# Recognizing a charged helical surface on an actinomycete ferredoxin

A surface crowded with charged side chains poses a difficult problem for an antibody. Arginines and carboxylates are well solvated, and covering them costs energy unless the binder replaces the displaced water with suitable partners. The target here, a ferredoxin from Actinomycetes, presents such a surface, with acidic and basic residues interspersed among small nonpolar ones on helices and loops.

Target sequence: MLPTRELIDSLSMHAALDTETLASVVDALSDCEEAVTACSAGMLGEQDIDRMRLSVLHDLDCGDVVVATRRLLTRATSDDSALIAAQLEVCLMACRRSHDACSRTASVHEHCRLCAAATDRAADACRRALDALRS

Starting antibody Fv: VH: QVQLQESGPGLVKPSETLSLTCTVSGFSSSYAEVHWVRQAPGKGLEWLGVINDEGEKIYNTPFTSRLTISVDTSKNQFSLKLSSVTAADTAVYYCARAESFPTLHWGQGTLVTVSS VL: EIVLTQSPDFQSVTPKEKVTITCRASQSVYSFLHWYQQKPDQSPKLLIKHVNMLQSGIPSRFSGSGSGTDFTLTINSLEAEDAATYYCQQYYSMRWTFGQGTKLEIK

Predicted structure:
């Protein structure tokens, strides 16, 4: 994976968030996208798929929102803090829903464990970025 | 408010089976995932295993032949049985519930002594 | 099995000093590492999750860092109430493991 800080630093720009914060959030969201994608596939392979259906949907929704958020933040050229804050709020919500779904079986299913950890970290990163925007 | 209460005999004879119960209260949900951890006197923490509310479980490798963890969801009770005990199994035994992975809420623990 | 090795095993520390505790994993656990504090006759207490996420009610003098195999718990300006045993714990594996513990005492 390319170093996110170096990619963001390569842009000539004025941004609502500093480079350290942007890189940290983008990295957490990248890990989250990989984890929810793998987790949704893992859940579909379980013997009792009926109990996993809603969790799969939450993972898929989280993946879509996280990708959109990561791409918005990686461009780092936007100083539209209102748009960034709104997207981070949606992303925080999606990460929390996926996290809650994965937490139920996180200790006994490896894909759920990885997903629960990654979504928890991504939610925290979104919250920290929101706090930085509003200060 | 979540409360966990470990209970069982304080003394077990060598070669016998140690049996413990963890009663979980203060939940409005049937969801429960319980870890078992022990700590020998003056020693560190040792993870024994985990079970969820559907009975799926993982044991720590050294204990796979001696350990049985089970759940009775109708009573919100989690049970641990450790067979063929020796003095090395003397420890404080904890149950702990995962409220939201990876955060645990711990019981107060119960001392089990293996002695003749 | 993922083995966590803490250093030091024991340290006697003067109040107000900085304390650093390390945890080394036998293989990468990425960022799947917790720090616990345990005082005598008490259950373990989660201090920091996910390497650096300080839990509610824990003083800001505690911090965590690291990734992969090398992790650090730092206590800036030690307080008397921080005398305890500290454990790292990995949850990368489905089978959790703890470090052997680091006991801090106050001089």
């Amino acid at each position: 994976m390319l170093p996110t800080r170096e990619l963001i630093d390569s842009l000539s720009m004025h941004a609502a968030l500093d480079t350290e914060t942007l890189a940290s959030v983008v990295d957490a969201l990248s890990d989250c996208e990989e984890a929810v994608t793998a987790c949704s596939a893992g859940m579909l392979g379980e013997q009792d798929i009926d109990r996993m259906r809603l969790s799969v949907l939450h993972d898929l929704d989280c993946g879509d929102v996280v990708v959109a958020t990561r791409r918005l933040l990686t461009r780092a050229t936007s100083d539209d803090s209102a748009l960034i804050a709104a997207q981070l709020e949606v992303c925080l919500m999606a990460c929390r829903r996926s996290h809650d779904a994965c937490s139920r079986t996180a200790s006994v299913h490896e894909h759920c464990r990885l997903c629960a950890a990654a979504t928890d970290r991504a939610a925290d990163a979104c919250r920290r970025a929101l706090d930085a925007l509003r200060s | 408010q979540v409360q966990l209460q470990e209970s069982g005999p304080g003394l077990v004879k060598p070669s016998e089976t140690l049996s413990l119960t963890c009663t979980v209260s203060g939940f409005s949900s049937s969801y429960a995932e319980v870890h078992w951890v022990r700590q020998a006197p003056g020693k560190g923490l040792e993870w024994l295993g985990v079970i969820n509310d559907e009975g799926e479980k993982i044991y720590n490798t050294p204990f796979t032949s001696r350990l049985t963890i089970s759940v009775d969801t109708s009573k919100n009770q989690f049970s641990l049985k450790l067979s063929s005990v020796t003095a090395a199994d003397t420890a404080v035994y904890y149950c702990a519930r995962a409220e939201s992975f990876p955060t645990l809420h711990w019981g107060q623990g119960t001392l089990v002594t293996v002695s003749s | 099995e993922i083995v966590l090795t803490q250093s030091p095993d024991f340290q006697s520390v003067t109040p107000k000093e900085k304390v650093t505790i390390t945890c080394r994993a036998s293989q990468s656990v990425y960022s799947f590492l917790h720090w616990y504090q345990q005082k005598p006759d008490q259950s373990p207490k989660l201090l920091i999750k996910h390497v650096n996420m300080l839990q509610s009610g824990i003083p800001s003098r505690f911090s965590g860092s690291g990734s992969g195999t090398d992790f650090t718990l730092t206590i800036n300006s030690l307080e008397a109430e921080d005398a305890a045993t500290y454990y790292c714990q990995q949850y990368y594996s489905m089978r959790w493991t703890f470090g052997q513990g680091t006991k801090l005492e106050i001089k």

The structures are computed, so every effect on binding described here is a prediction and has not been measured. Binder residues carry the label VH or VL and are numbered sequentially along each chain. Each design is made from, and compared with, the parent sequence, meaning the best one so far.

## 1. VH Phe101Val

With VH Phe101Val, predicted affinity decreases. The edit replaces a broad aromatic ring in CDR-H3 with a short, branched side chain. Lost nonpolar surface is a possible cause, but neither the starting Fv nor the variant is placed reliably on the target, so no particular contact can be blamed. Phenylalanine stays.

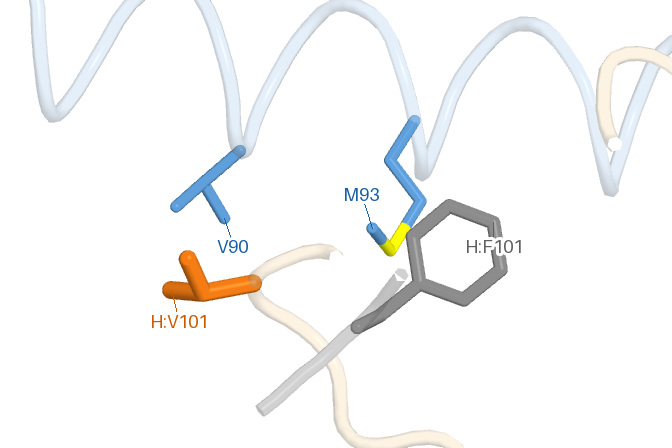
VH Phe101Val near target Val90 and Met93, with the old binder laid onto the new pose, the old side chain gray, the new one orange and target residues blue. The close-ups each come from a single predicted structure, whose polar contacts are dashed; a bond that most other predictions lack is treated as absent in the text.

## 2. VH Phe101Leu

VH Phe101Leu underperforms in silico and is discarded. Leucine is closer to phenylalanine in size than valine is, but it also lacks a flat ring. The binding geometry remains uncertain, so a preference for aromatic shape is only an inference.

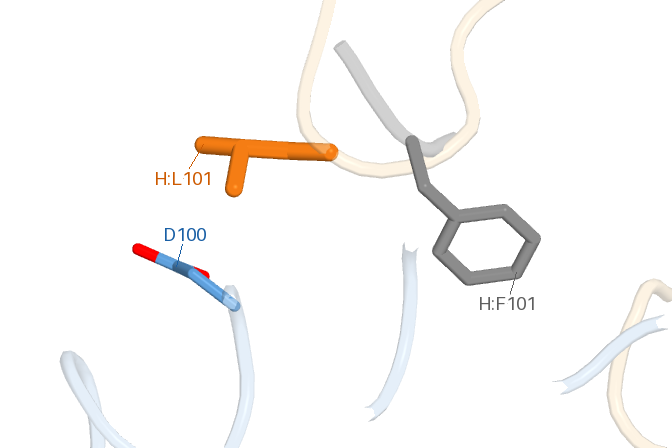
VH Phe101Leu near target Asp100, with the old binder superposed on the new pose.

## 3. VH His35Leu + Asn52Asp + Ser100Thr

The modelled interface deteriorates with VH His35Leu + Asn52Asp + Ser100Thr. These edits remove a hydrogen-bonding ring from CDR-H1, add a negative charge to CDR-H2 and add a methyl group to CDR-H3. Their effects cannot be separated, and there is no dependable complex to inspect. None is kept.

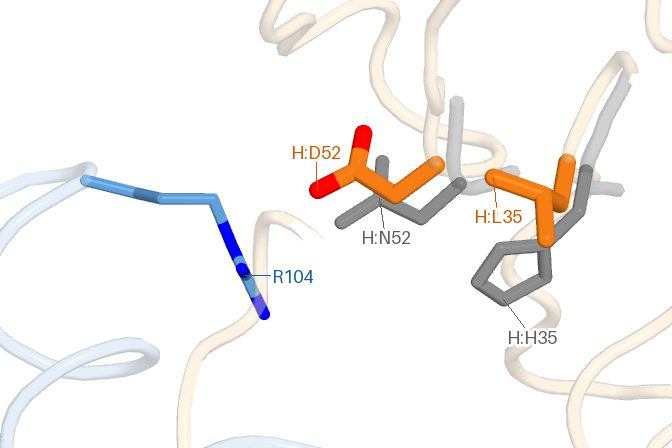
VH His35Leu + Asn52Asp and target Arg104, with the old binder overlaid on the new pose.

## 4. VL Asn52Gln + Tyr91Phe + Ser93Leu

Predicted affinity decreases with VL Asn52Gln + Tyr91Phe + Ser93Leu. An amide in CDR-L2 lengthens, while CDR-L3 loses hydroxyl groups and becomes more hydrophobic. With the Fv's orientation unresolved, contacts offer no explanation. The parent sequence stands.

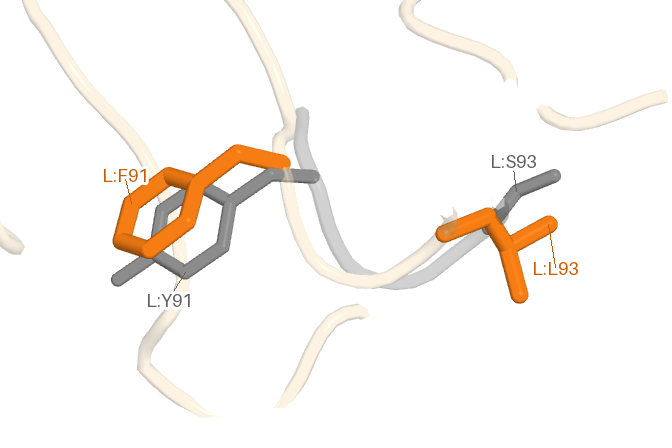
VL Tyr91Phe + Ser93Leu, with the old binder laid onto the new pose and no target residue near enough to draw.

## 5. VL Tyr92Gln

VL Tyr92Gln leaves predicted affinity essentially unchanged. A flexible amide replaces a phenol in CDR-L3, and the complex remains poorly defined. The result suggests that the ring contributes little here and that glutamine offers nothing more. The edit is not adopted.

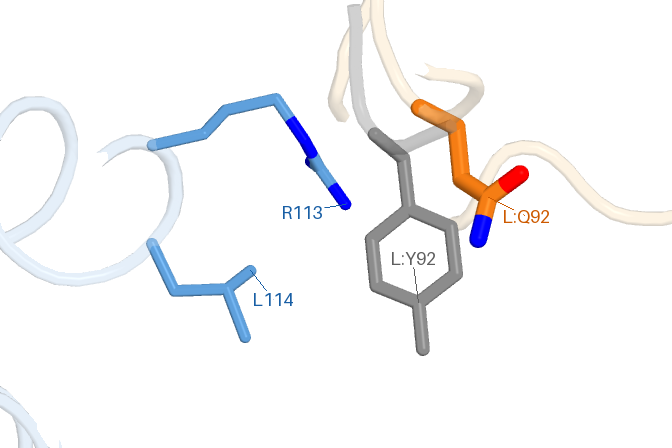
VL Tyr92Gln beside target Arg113 and Leu114.

## 6. VH Phe101Ile

VH Phe101Ile underperforms the parent sequence in silico and is dropped. Again there is no trustworthy geometry to interpret. Valine, leucine and isoleucine have now all fallen short, which suggests that hydrophobicity alone cannot replace the size or flatness of phenylalanine.

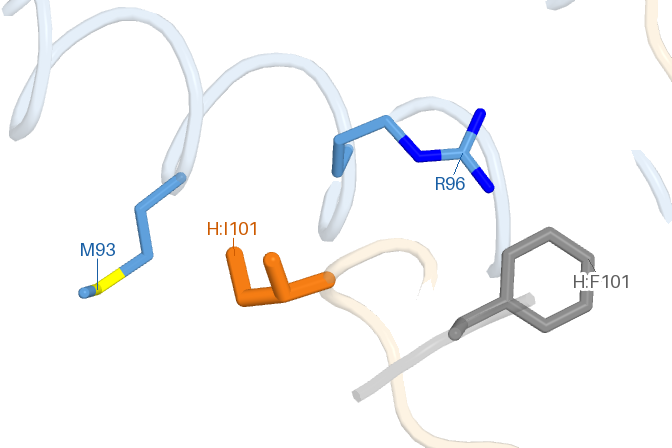
VH Phe101Ile near target Met93 and Arg96, with the old binder superposed on the new pose.

## 7. VH Asn52Val

With VH Asn52Val, the modelled interface deteriorates. Valine removes the hydrogen-bonding capacity of this CDR-H2 side chain and adds branching next to the backbone. The loop may prefer the amide, although the uncertain docking leaves that untested. Asparagine is retained.

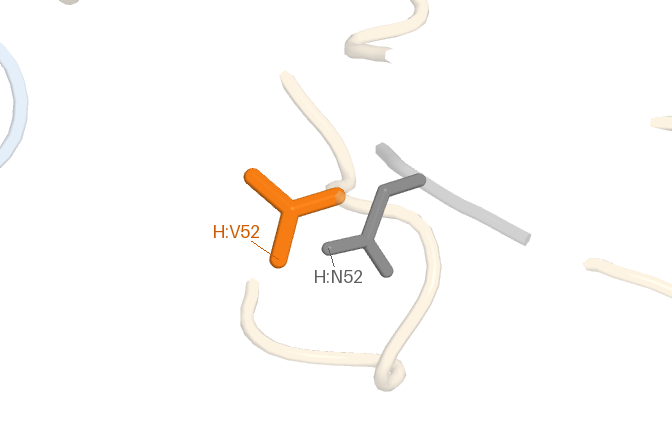
VH Asn52Val, with the old binder overlaid on the new pose and no target residue within drawing range.

## 8. VH Asp53Leu + VH Glu54Asp + VL Tyr92Gln

For VH Asp53Leu + VH Glu54Asp + VL Tyr92Gln, predicted affinity decreases. CDR-H2 loses one acidic side chain and has another shortened, while the complex stays unresolved. Because the VL edit is neutral alone, suspicion falls on the VH pair, though this design cannot distinguish between them. The starting Fv remains the parent sequence.

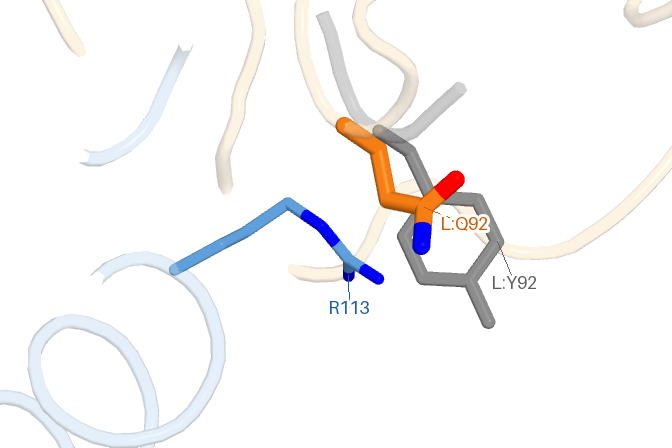
VL Tyr92Gln and target Arg113, with the old binder laid onto the new pose.

## 9. VL Tyr92Val

Predicted affinity increases with VL Tyr92Val, which enters the parent sequence. The Fv now takes a defined position, in which the backbone of VL Val92 hydrogen-bonds to target Arg113. Tyrosine and glutamine have the same backbone groups, so the benefit is probably indirect. A compact, β-branched side chain may help CDR-L3 present its main chain to the arginine.

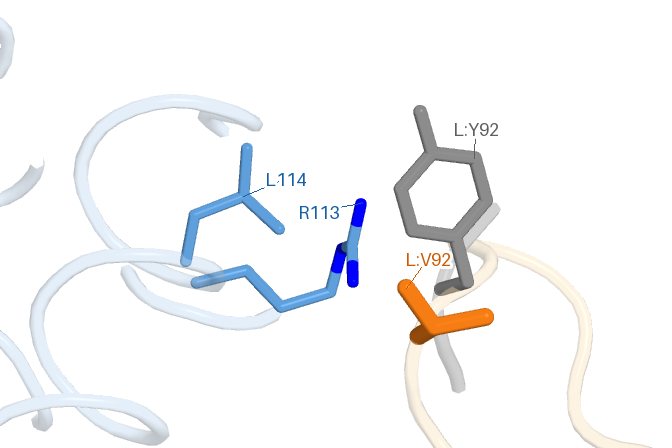
VL Tyr92Val beside target Arg113 and Leu114.

## 10. VL Ser31Lys

The modelled interface deteriorates sharply with VL Ser31Lys. In the parent sequence this CDR-L1 serine only grazes target Arg121, and with lysine the Fv no longer docks in a reliable way. A long cationic side chain beside an arginine plausibly brings both repulsion and crowding. Serine stays.

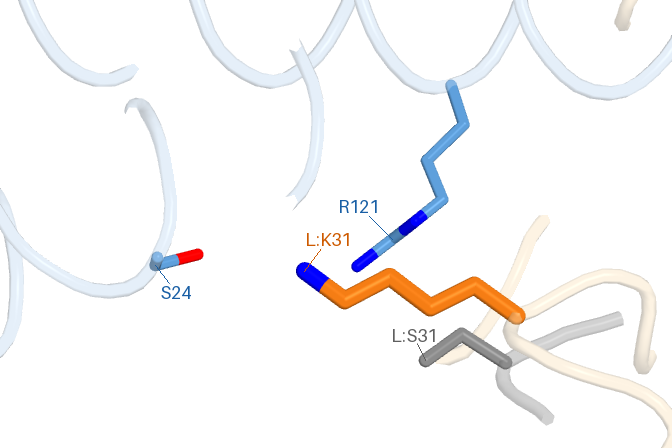
VL Ser31Lys near target Ser24 and Arg121, with the variant laid onto the earlier design's pose.

## 11. VL Tyr30Arg

VL Tyr30Arg outperforms the parent sequence in silico by a wide margin and is carried forward. Neither side chain at this CDR-L1 position holds a persistent contact with the target, so local interactions do not explain the gain.

The changes appear elsewhere. VH Glu33 comes to rest against target Thr105, VH His35 gains a hydrogen bond to target Ser107, and VH Asp53 forms a salt bridge with target Arg51. In exchange, VH Glu56 loses its packing against target Val108, VL Phe32 leaves target Ala117, and VL Lys49 gives up its salt bridge to target Asp124. The Fv appears to reseat itself in a way that favors polar contacts from VH.

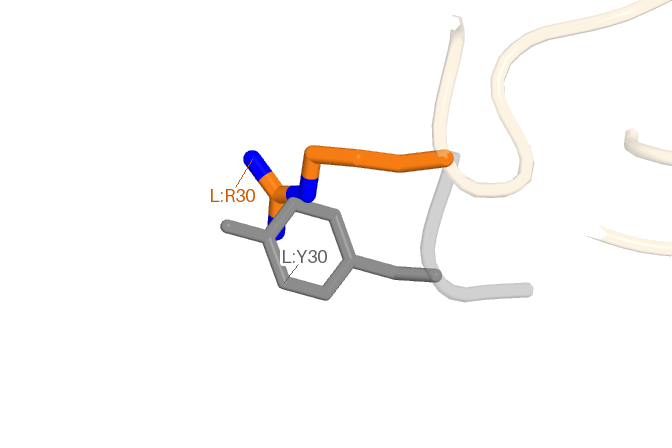
VL Tyr30Arg, with no target residue close enough to be shown.

## 12. VH Glu54Asp

With VH Glu54Asp, predicted affinity decreases steeply, and the edit is rejected. The glutamate lies against target Arg51 and forms a salt bridge with it, despite the nearby negative charge of target Asp48. Aspartate keeps both the salt bridge and the unfavorable neighbor but loses the packing. The extra methylene may give a better fit between these opposite target charges, although so modest a contact change only partly explains so large a loss.

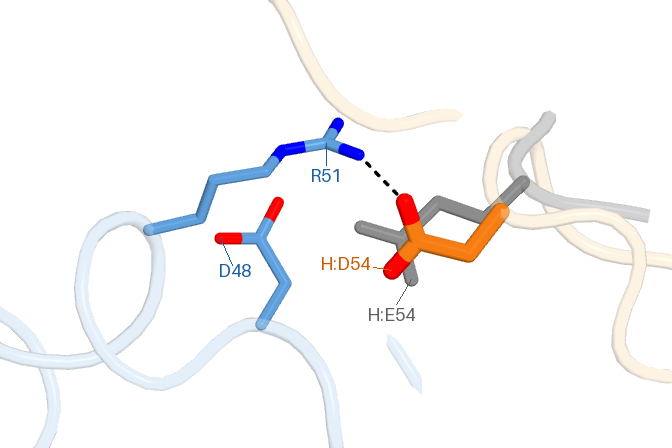
VH Glu54Asp with target Asp48 and Arg51.

## 13. VH Tyr31Asp + VL Gln55Leu + VL Met94Leu

The modelled interface improves with VH Tyr31Asp + VL Gln55Leu + VL Met94Leu, and all three edits are kept. In CDR-H1, the tyrosine hydrogen-bonds to the backbone of target Arg51 and lies against target Arg51, Met52 and Arg104. Aspartate retains the Arg104 contact and pairs with the charge of Arg51 instead.

VL position 55 has no lasting target contact before or after. VL Leu94 covers the same stretch as methionine, target Ser107 through Glu110 and Arg113. Elsewhere, VH Phe101 loses its contact with target Arg113. The new salt bridge is a chemically appealing explanation, but no edit is tested alone, so the credit belongs to the set.

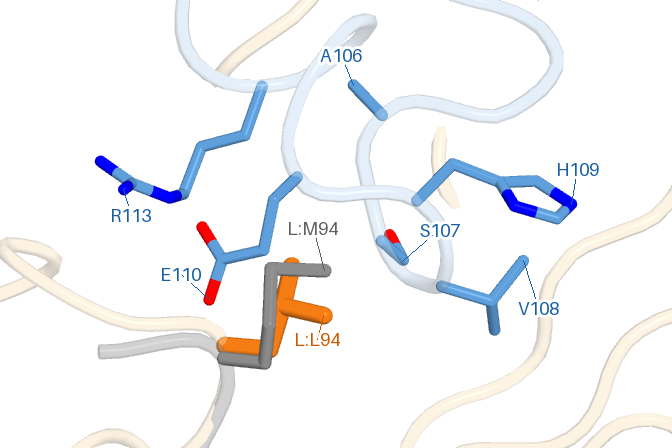
VL Met94Leu with target Ala106, Ser107, Val108, His109, Glu110 and Arg113.

## 14. VL Val51Ala + Tyr91Phe + Val92Phe

VL Val51Ala + Tyr91Phe + Val92Phe underperforms severely in silico and is not retained. VL position 51 makes no stable target contact in either form. VL positions 91 and 92 keep their backbone hydrogen bonds to target Arg113, and VL Phe91 adds packing against target Ala117.

Further packing appears between VH Glu56 and target Val108, VH Phe101 and target Arg113, and VH Pro102 and target Asp120. VH Glu54 also escapes the like charge of target Asp48. However, VH Asp31 and Asp53 both lose their salt bridges to target Arg51. The edits seem to shift the Fv, at an electrostatic cost that the added packing does not repay.

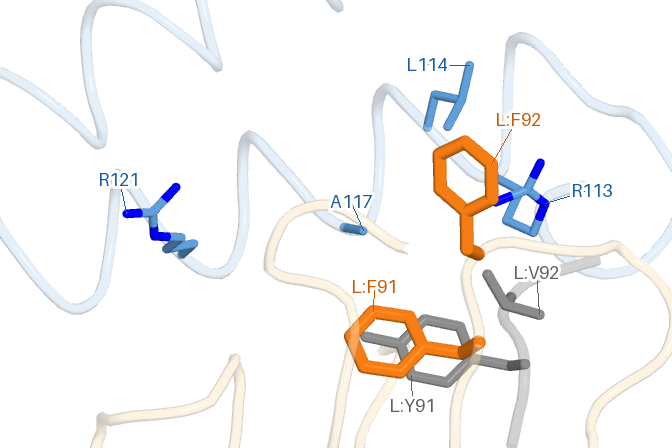
VL Tyr91Phe + Val92Phe with target Arg113, Leu114, Ala117 and Arg121.

## The resulting Fv

Design 13 is the best overall. It carries VH Tyr31Asp and VL Tyr30Arg + Gln55Leu + Tyr92Val + Met94Leu, far outperforms the starting Fv in silico, and has a confidently modelled interface.

Final sequence: VH: QVQLQESGPGLVKPSETLSLTCTVSGFSSSDAEVHWVRQAPGKGLEWLGVINDEGEKIYNTPFTSRLTISVDTSKNQFSLKLSSVTAADTAVYYCARAESFPTLHWGQGTLVTVSS VL: EIVLTQSPDFQSVTPKEKVTITCRASQSVRSFLHWYQQKPDQSPKLLIKHVNMLLSGIPSRFSGSGSGTDFTLTINSLEAEDAATYYCQQYVSLRWTFGQGTKLEIK

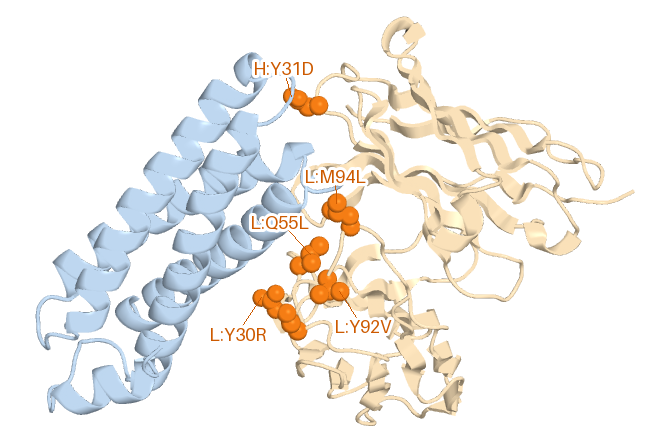
The whole final complex, with the target pale blue, the binder pale orange and side chains that differ from the start as orange spheres.

## What this target wants from a binder

The predictions favor carboxylates around target Arg51, supplied by VH Asp31, Asp53 and Glu54, with the full length of glutamate at position 54. The target loop around Ser107 takes hydrogen bonds from VH Glu33, His35 and Glu56, and nonpolar cover from VH Val50, VH Ile58 and VL Leu94. At VH 101, phenylalanine is preferred to every aliphatic residue tried. In the final model it rests against target Ser103, Ala106, Ala116 and Ala117, while its backbone hydrogen-bonds to target His99 and Ser103.

On the light chain, the backbone at VL 91 and 92 engages target Arg113, with compact valine favored at 92, and VL Lys49 and His50 provide polar partners for target Asp120. Arginine is favored at VL 30, apparently through an indirect effect.

The models argue against lysine at VL 31 beside target Arg121, valine at VH 52, a shorter acid at VH 54, and edits that gain packing at the expense of the salt bridges to target Arg51.